# Shaping a Minibinder Against Calmodulin

The starting design is a 94-residue helical minibinder that rests its second and third helices mainly on the C-terminal lobe of its target, the calcium sensor calmodulin, here from leotiomyceta fungi. Every structure and binding verdict below comes from a computed prediction, not from measurement.

Target sequence: MADSLTEEQVSEFKEAFSLFVSPGQITTKELGTVMRSLGQNPSESELQDMINEVDADNNGTIDFPEFLTMMARKMKDTDSEEEIREAFKVFDRDNNGFISAAELRHVMTSIGEKLTDEEVDEMIREADQDGDGRIDYNEFVQLMMQK

Starting binder sequence: SDEEDDEEFRAFMRELGLDPGNRFLRLLFRLRNRFRRRRRWAMRMVRIIQREMEENGRNLRGLAREFQDLAEKYFALSRFMDKLLERAIRRAQQ

Backbone model:
């Protein structure tokens, strides 16, 4: 599935860009603020690398087309271990180190997805490598980091 | 929409040479797309709230954090569905 920016997303990013730049360019400090608002936590060196990738004149700022290109690429970044660790907490509500069928069903119901027992069991079976009927932390990390 | 997701799913399965009647793959595909859309919505809300704080000086950081947490939740859910889908596709292709 292509995750290219829609016209609505372009409008929203254009609005955000106008909040943080003068005169229509963005600095590493401003970029960091926007990235954190989108759920990312880049380091200062990562922010500088992003600006360098799209800033052909190397003046330490970027314009709106460069900002759009950078945001489209960054929205596809899925490899942070910290994000995966926090993701496990979404599922393991009892902090017992496992995701059971009951916990998965509870999470899905809490967000309005009513799954049958068979559907929940199939999901657990697909994730569960050792066949104990639960997903432990190591299995979850391996699943979420595959590829 | 569900109809758009179903059309996309059938095309996806046809490209892979797999049965578009596979209900488990359809479920994972639909949920992944729904959670991706919900994450995008939550992030849109974060941006709108940050604009309000900057233009009008309101302290809405707590509300922004709530939508950030919601976006993180939907990211985790969508990635989980996507990875299950990948694994189930490989199993179906054996």
């Amino acid at each position: 599935m292509a995750d290219s920016l829609t016209e609505e997303q372009v409008s929203e990013f254009k609005e955000a860009f106008s909040l943080f730049v003068s005169p229509g360019q963005i600095t590493t400090k401003e970029l960091g603020t926007v990235m954190r608002s989108l759920g990312q936590n880049p380091s200062e060196s990562e922010l500088q690398d992003m600006i360098n990738e799209v800033d052909a004149d190397n003046n330490g700022t970027i314009d709106f087309p460069e900002f759009l290109t950078m945001m489209a690429r960054k929205m596809k970044d899925t490899d942070s271990e910290e994000e995966i660790r926090e993701a496990f907490k979404v599922f393991d509500r009892d902090n017992n180190g496992f995701i059971s069928a009951a916990e998965l069903r509870h999470v899905m119901t809490s967000i309005g997805e009513k799954l049958t027992d068979e559907e929940v069991d199939e999901m657990i079976r697909e994730a569960d490598q050792d066949g104990d009927g639960r997903i432990d932390y190591n299995e979850f990390v391996q699943l979420m980091m595959q590829k | 929409s569900d109809e758009e997701d179903d059309e996309e799913f059938r095309a996806f399965m046809r490209e892979l040479g797999l049965d578009p009647g596979n209900r488990f793959l359809r479920l994972l595909f639909r949920l992944r797309n729904r959670f991706r859309r919900r994450r995008r919505w939550a992030m849109r809300m974060v941006r709108i709230i940050q604009r309000e704080m900057e233009e009008n000086g309101r302290n809405l950081r707590g509300l922004a954090r709530e939508f950030q947490d919601l976006a993180e939740k939907y990211f985790a859910l969508s990635r989980f569905m996507d990875k299950l889908l990948e694994r189930a596709i490989r199993r179906a292709q054996q």

The binder's helix 3 settles Phe80 and Leu84 among hydrophobic target side chains, while helix 2 runs past target Met123 and Glu113.

## Along helix 2

Would the Phe35→Asp/Arg38→Glu/Arg51→Lys/Glu54→Ile mutant bind better or worse than the starting design? Worse, the prediction says. Binder Phe35 lies against target Met108, Ile111 and Glu113, whereas aspartate only grazes Ile111. Binder Arg38's salt bridge to Glu113 also disappears, and the pose shifts. Positions 51 and 54 make little contact either way, so placing acids beside a target glutamate is the likelier problem.

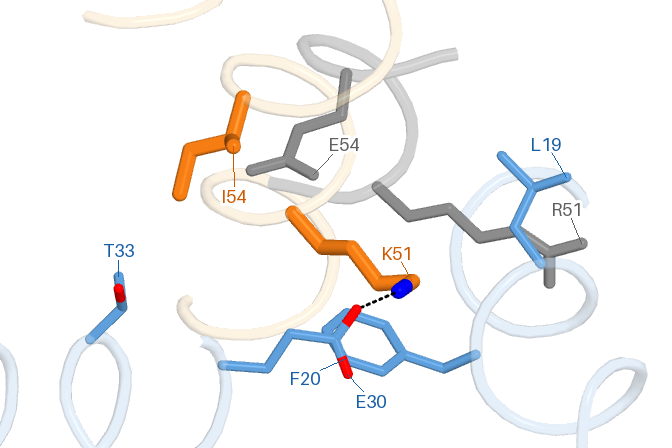
Arg51→Lys/Glu54→Ile near target Leu19, Phe20, Glu30 and Thr33, with the old binder laid onto the new pose, old side chains gray, new ones orange and target residues blue. These views use one predicted model apiece and draw its polar contacts as dashes; only those that persist from model to model count as bonds in the text.

Is Leu31→Asn a stronger binder than the starting design, or a weaker one? It is predicted to be far weaker. The binder's leucine rests against target Glu113, and with asparagine no reliable pose emerges. A shorter, polar side chain probably cannot replace that nonpolar packing.

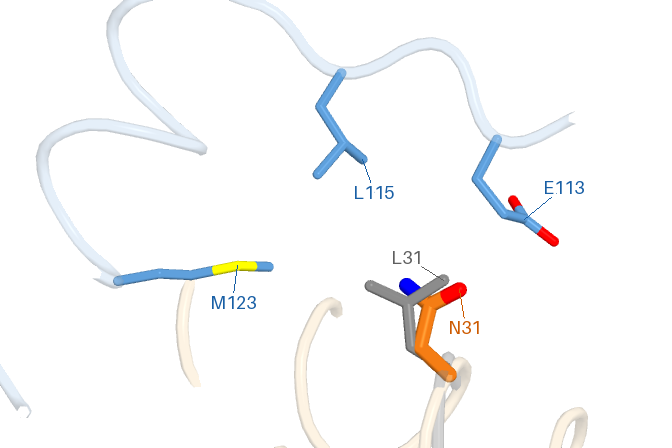
Leu31→Asn laid onto the earlier pose, near target Glu113, Leu115 and Met123.

How does Ile48→Glu alter the way the binder recognises calmodulin? Predicted recognition improves, making this the best design so far. Neither side chain holds a steady contact with the target, so local contacts do not explain the gain. The pose shifts, and binder Arg39 picks up a salt bridge to target Glu12. Glu48 is carried forward.

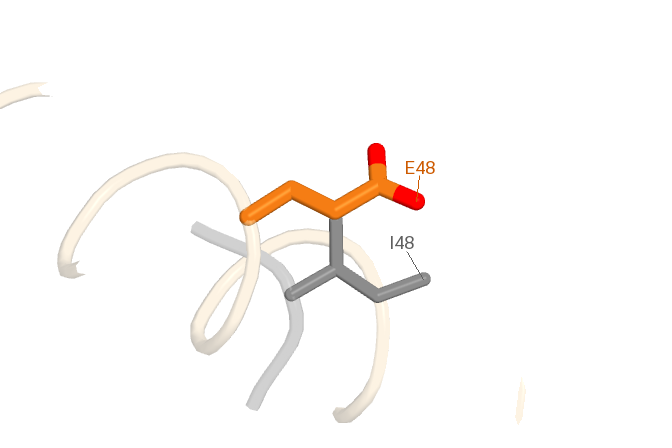
Ile48→Glu, with no target residue close enough to be drawn.

## The face against the C-terminal lobe

Would Phe24→Tyr/Arg39→Leu/Ser78→Arg/Phe80→Val bind better or worse than the best design so far? Modelled binding is worse. Binder Phe80 reaches deep into a hydrophobic pocket; valine keeps target Phe91, Phe140 and Met144 but loses Leu104, Ile135 and Leu143. In the shifted pose, binder Tyr24 retains its packing, Leu39 trades the salt bridge for target Met75, and position 78 stays clear. An underfilled pocket is a plausible cause, though no mutation is isolated.

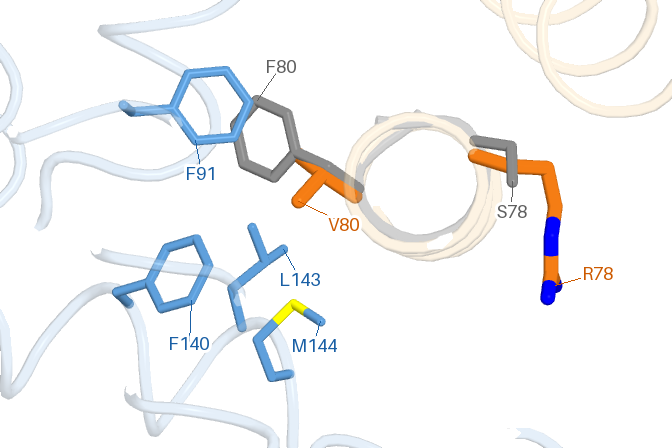
Phe80→Val/Ser78→Arg near target Phe91, Phe140, Leu143 and Met144, with the old binder laid onto the new pose.

Does Leu31→Val/Arg40→Lys/Arg47→Lys/Arg79→Lys make a stronger binder or a weaker one? A far weaker one, by prediction. Binder Val31 still meets target Glu113 and adds Met108, but binder Arg38 loses its salt bridge to Glu113 as Arg30 gains one. Among the binder's lysines, Lys79 drops a hydrogen bond to the backbone of target Met144, Lys47 leaves target Leu19, and Lys40 hardly engages. Conservative changes may add up, although these contacts do not single out a cause.

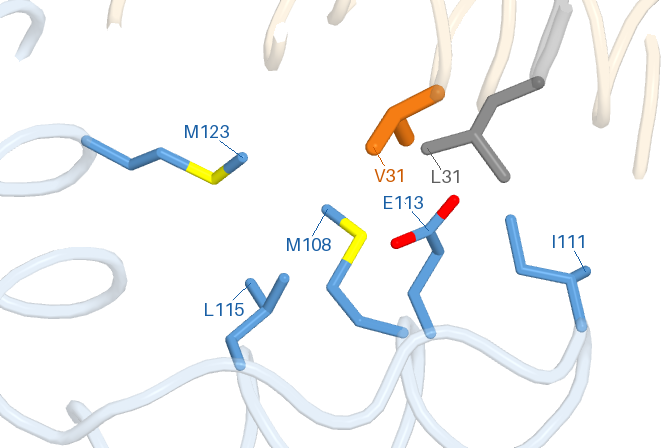
Leu31→Val among target Met108, Ile111, Glu113, Leu115 and Met123.

What does Ala76→Val do to recognition? In the model it is essentially unchanged, so alanine stays. The larger side chain extends from target Ala87 to Val90 and Phe91, while binder Phe80 loses touch with target Leu104. The gain and the loss may offset each other.

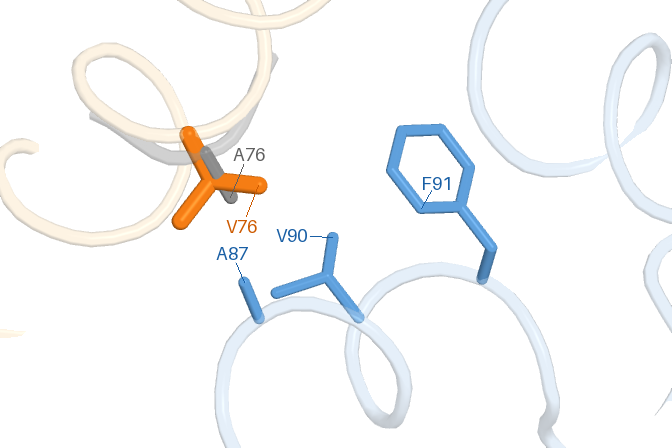
Ala76→Val beside target Ala87, Val90 and Phe91.

## The flanks of helices 2 and 3

Would Glu48→Ile/Ser78→Gly/Arg79→Gln/Glu86→Arg bind better or worse than the best design so far? Far worse, as computed, and in a different pose. Binder Gln79 only brushes target Met144, where arginine packs and hydrogen-bonds, and the other mutated positions make little contact before or after. Undoing the favorable Glu48 probably contributes, and glycine may loosen helix 3.

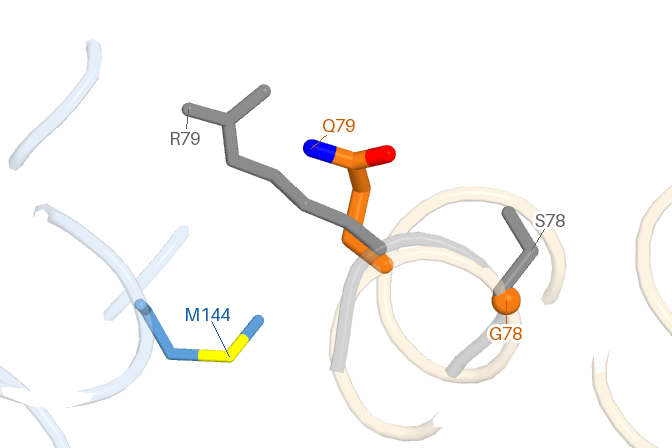
Arg79→Gln/Ser78→Gly near target Met144, with the old binder laid onto the new pose.

Which better describes Arg47→Lys alone, stronger or weaker? Neither; it is expected to bind equivalently, and arginine is retained. Lysine gives up the contact with target Leu19, the pose shifts, and binder Arg39 loses its salt bridge to target Glu12. That bridge therefore seems dispensable, and is unlikely to explain the benefit of Glu48.

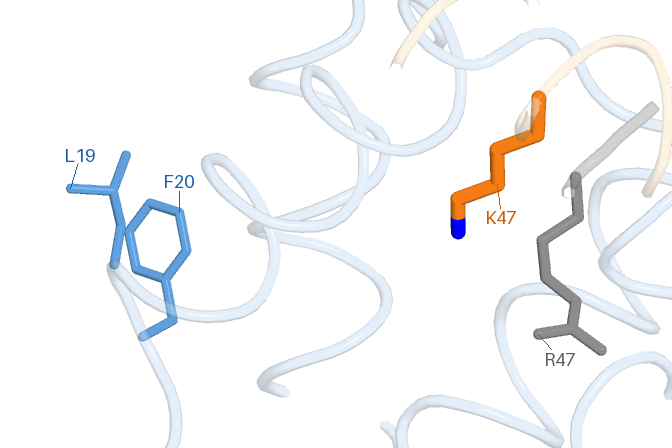
Arg47→Lys near target Leu19 and Phe20.

How does Leu27→Asn/Arg39→Asn/Arg79→Tyr/Leu84→Trp affect recognition? Predicted recognition worsens greatly, leaving no dependable pose to inspect. Before mutation, binder Leu27 and Leu84 both lean on target Met123, with Leu84 also meeting target Glu126, Ala127 and Leu143. Making one leucine polar and the other much bulkier could spoil this patch, but the accompanying mutations may share the blame.

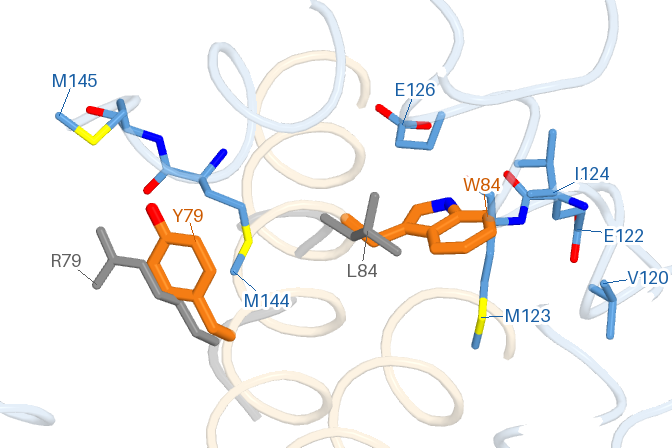
Leu84→Trp/Arg79→Tyr laid onto the earlier pose, near target residues including Met123, Glu126 and Met144.

Would Phe24→Val bind better or worse than the best design so far? The prediction is far worse. The binder's ring spreads across target Glu122, Met123 and Glu126, and the valine mutant cannot be placed with confidence. Valine is probably too short to cover that surface, and it favors helices less. The earlier tyrosine keeps this packing, consistent with a need for a broad side chain.

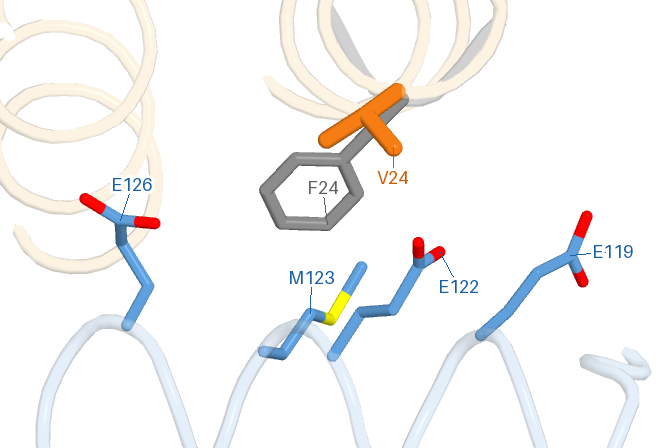
Phe24→Val laid onto the earlier pose, near target Glu119, Glu122, Met123 and Glu126.

Is Arg36→His/Gln50→Met/Arg79→Tyr/Met81→Leu a stronger binder or a weaker one? It is modelled as weaker. Binder His36 stays on target Glu8, Tyr79 on target Met144, and Leu81 on target Met108 and Met123, while position 50 has no steady partner either way. Binder Phe80 loses target Leu104, but that also happens harmlessly with Ala76→Val. The contacts leave this result unexplained.

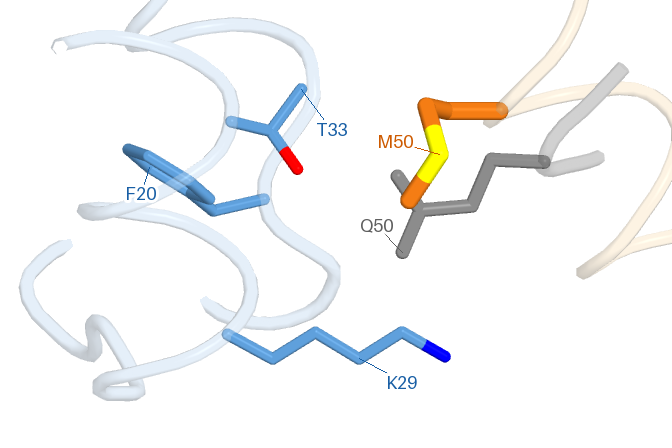
Gln50→Met near target Phe20, Lys29 and Thr33.

What happens to recognition with Arg40→Asn/Glu54→Trp/Leu77→Val/Lys83→Val? It is predicted to worsen sharply, and the binder sits differently. Binder Val77 no longer reaches target Phe91, and binder Val83 keeps target Leu143 and Met144 but loses the hydrogen bonding to Gln146. Positions 40 and 54 remain without steady partners. Short, β-branched valines may compromise both the reach and the stability of helix 3.

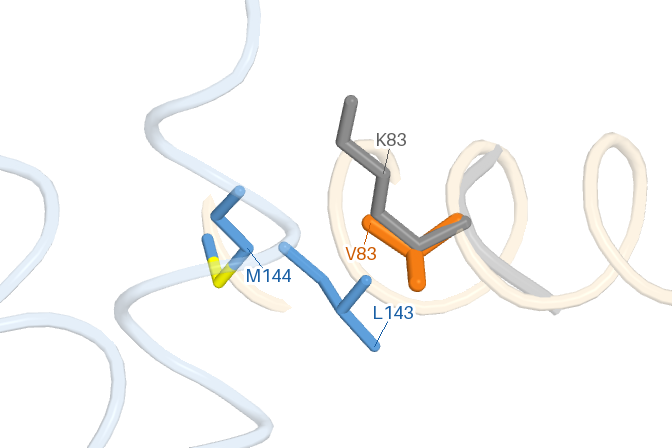
Lys83→Val beside target Leu143 and Met144, with the old binder laid onto the new pose.

## The middle of helix 2 and the length of helix 3

Would Arg39→Met/Trp41→Leu/Val46→Ile/Lys73→Phe bind better or worse than the best design so far? Better, by prediction, and all four mutations are carried forward. The pose shifts, and binder Met39 exchanges the salt bridge for packing against target Met71 and Met75. Positions 41 and 46, previously without steady partners, also engage the N-terminal lobe: Leu41 meets target Leu38, and Ile46 meets target Phe64, Phe67 and Leu68. In the other lobe, binder Phe73 adds target Val107 to Val90 and Ile111. Wider hydrophobic coverage probably explains the gain, though the credit belongs to the group.

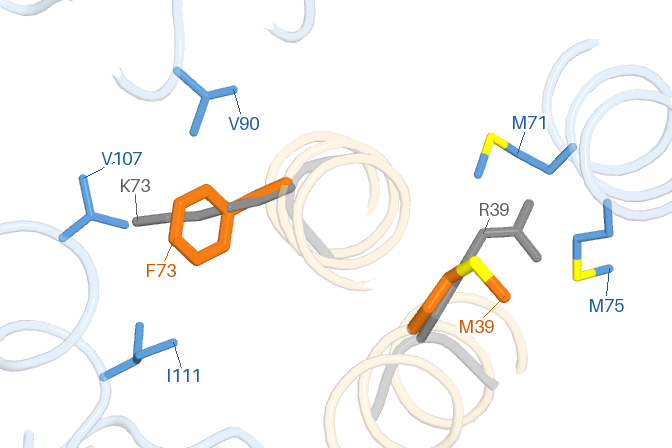
Lys73→Phe/Arg39→Met near target Met71, Met75, Val90, Val107 and Ile111, with the old binder laid onto the new pose.

Is Leu41→Met/Arg44→Glu/Arg58→Val/Gln68→Glu stronger or weaker than this new design? Neither; computed binding is about equal, and the mutations are not kept. Binder Met41 still covers target Leu38, and binder Glu68 still lies on target Phe67. Binder Val58 replaces a hydrogen bond to target Gly24 with packing, and position 44 contributes little either way. Keeping much the same partners may explain the tolerance.

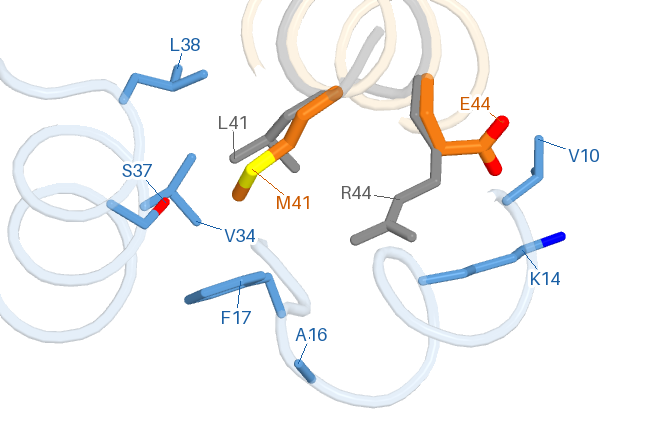
Leu41→Met/Arg44→Glu near target residues including Ala16, Phe17, Ser37 and Leu38.

How does Arg87→Phe alter recognition? Modelled recognition becomes far worse. Binder Arg87 lies along target Glu126 and Leu143, hydrogen-bonding to the Glu126 backbone and to Gln146. The phenylalanine ring cannot make those bonds and settles on target Met123 instead, while other helix 3 contacts slip. This site appears to need a long side chain with a polar tip.

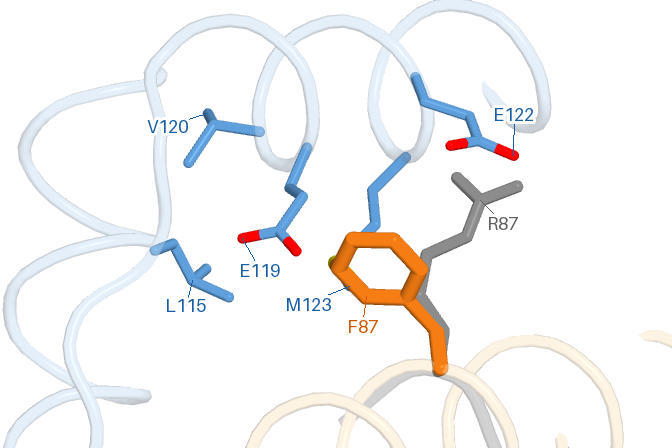
Arg87→Phe near target residues including Glu119, Glu122 and Met123, with the old binder laid onto the new pose.

## The whole interface

The best design overall carries Arg39→Met/Trp41→Leu/Val46→Ile/Ile48→Glu/Lys73→Phe. It is predicted to bind far better than the start, with a confidently modelled interface spanning both lobes.

Final binder sequence: SDEEDDEEFRAFMRELGLDPGNRFLRLLFRLRNRFRRRMRLAMRMIREIQREMEENGRNLRGLAREFQDLAEFYFALSRFMDKLLERAIRRAQQ

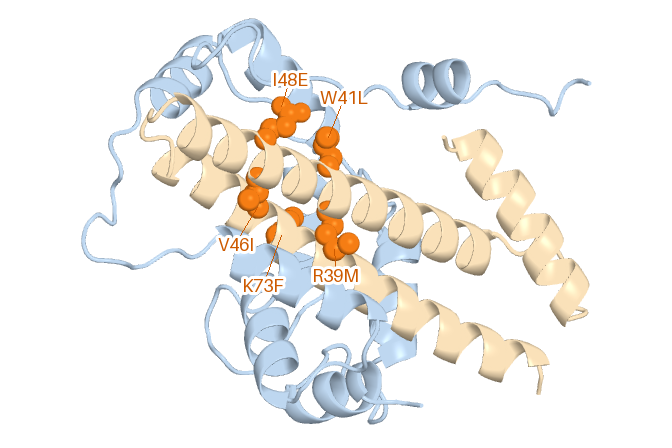
The final complex, with calmodulin pale blue, the binder pale orange and the side chains that differ from the start as orange spheres.

What, then, does calmodulin want? Against its C-terminal lobe, the predictions favor aromatic rings at binder positions 24, 35 and 80 and leucines at 27, 31, 77 and 84. Around these, they favor long, basic side chains: binder Arg38 toward target Glu113, and binder Arg79, Lys83 and Arg87 donating hydrogen bonds. The evidence is cleanest for Phe24, Leu31 and Arg87, each mutated alone.

Against the N-terminal lobe, they favor the binder's nonpolar Met39, Leu41 and Ile46, as a set with Phe73 on the other lobe. They also favor binder Glu48, which ends up hydrogen-bonded to the backbone of target Leu19. They argue against shrinking the hydrophobic anchors or making them polar, placing acids beside target Glu113, and trading Arg87's hydrogen bonds for a nonpolar ring.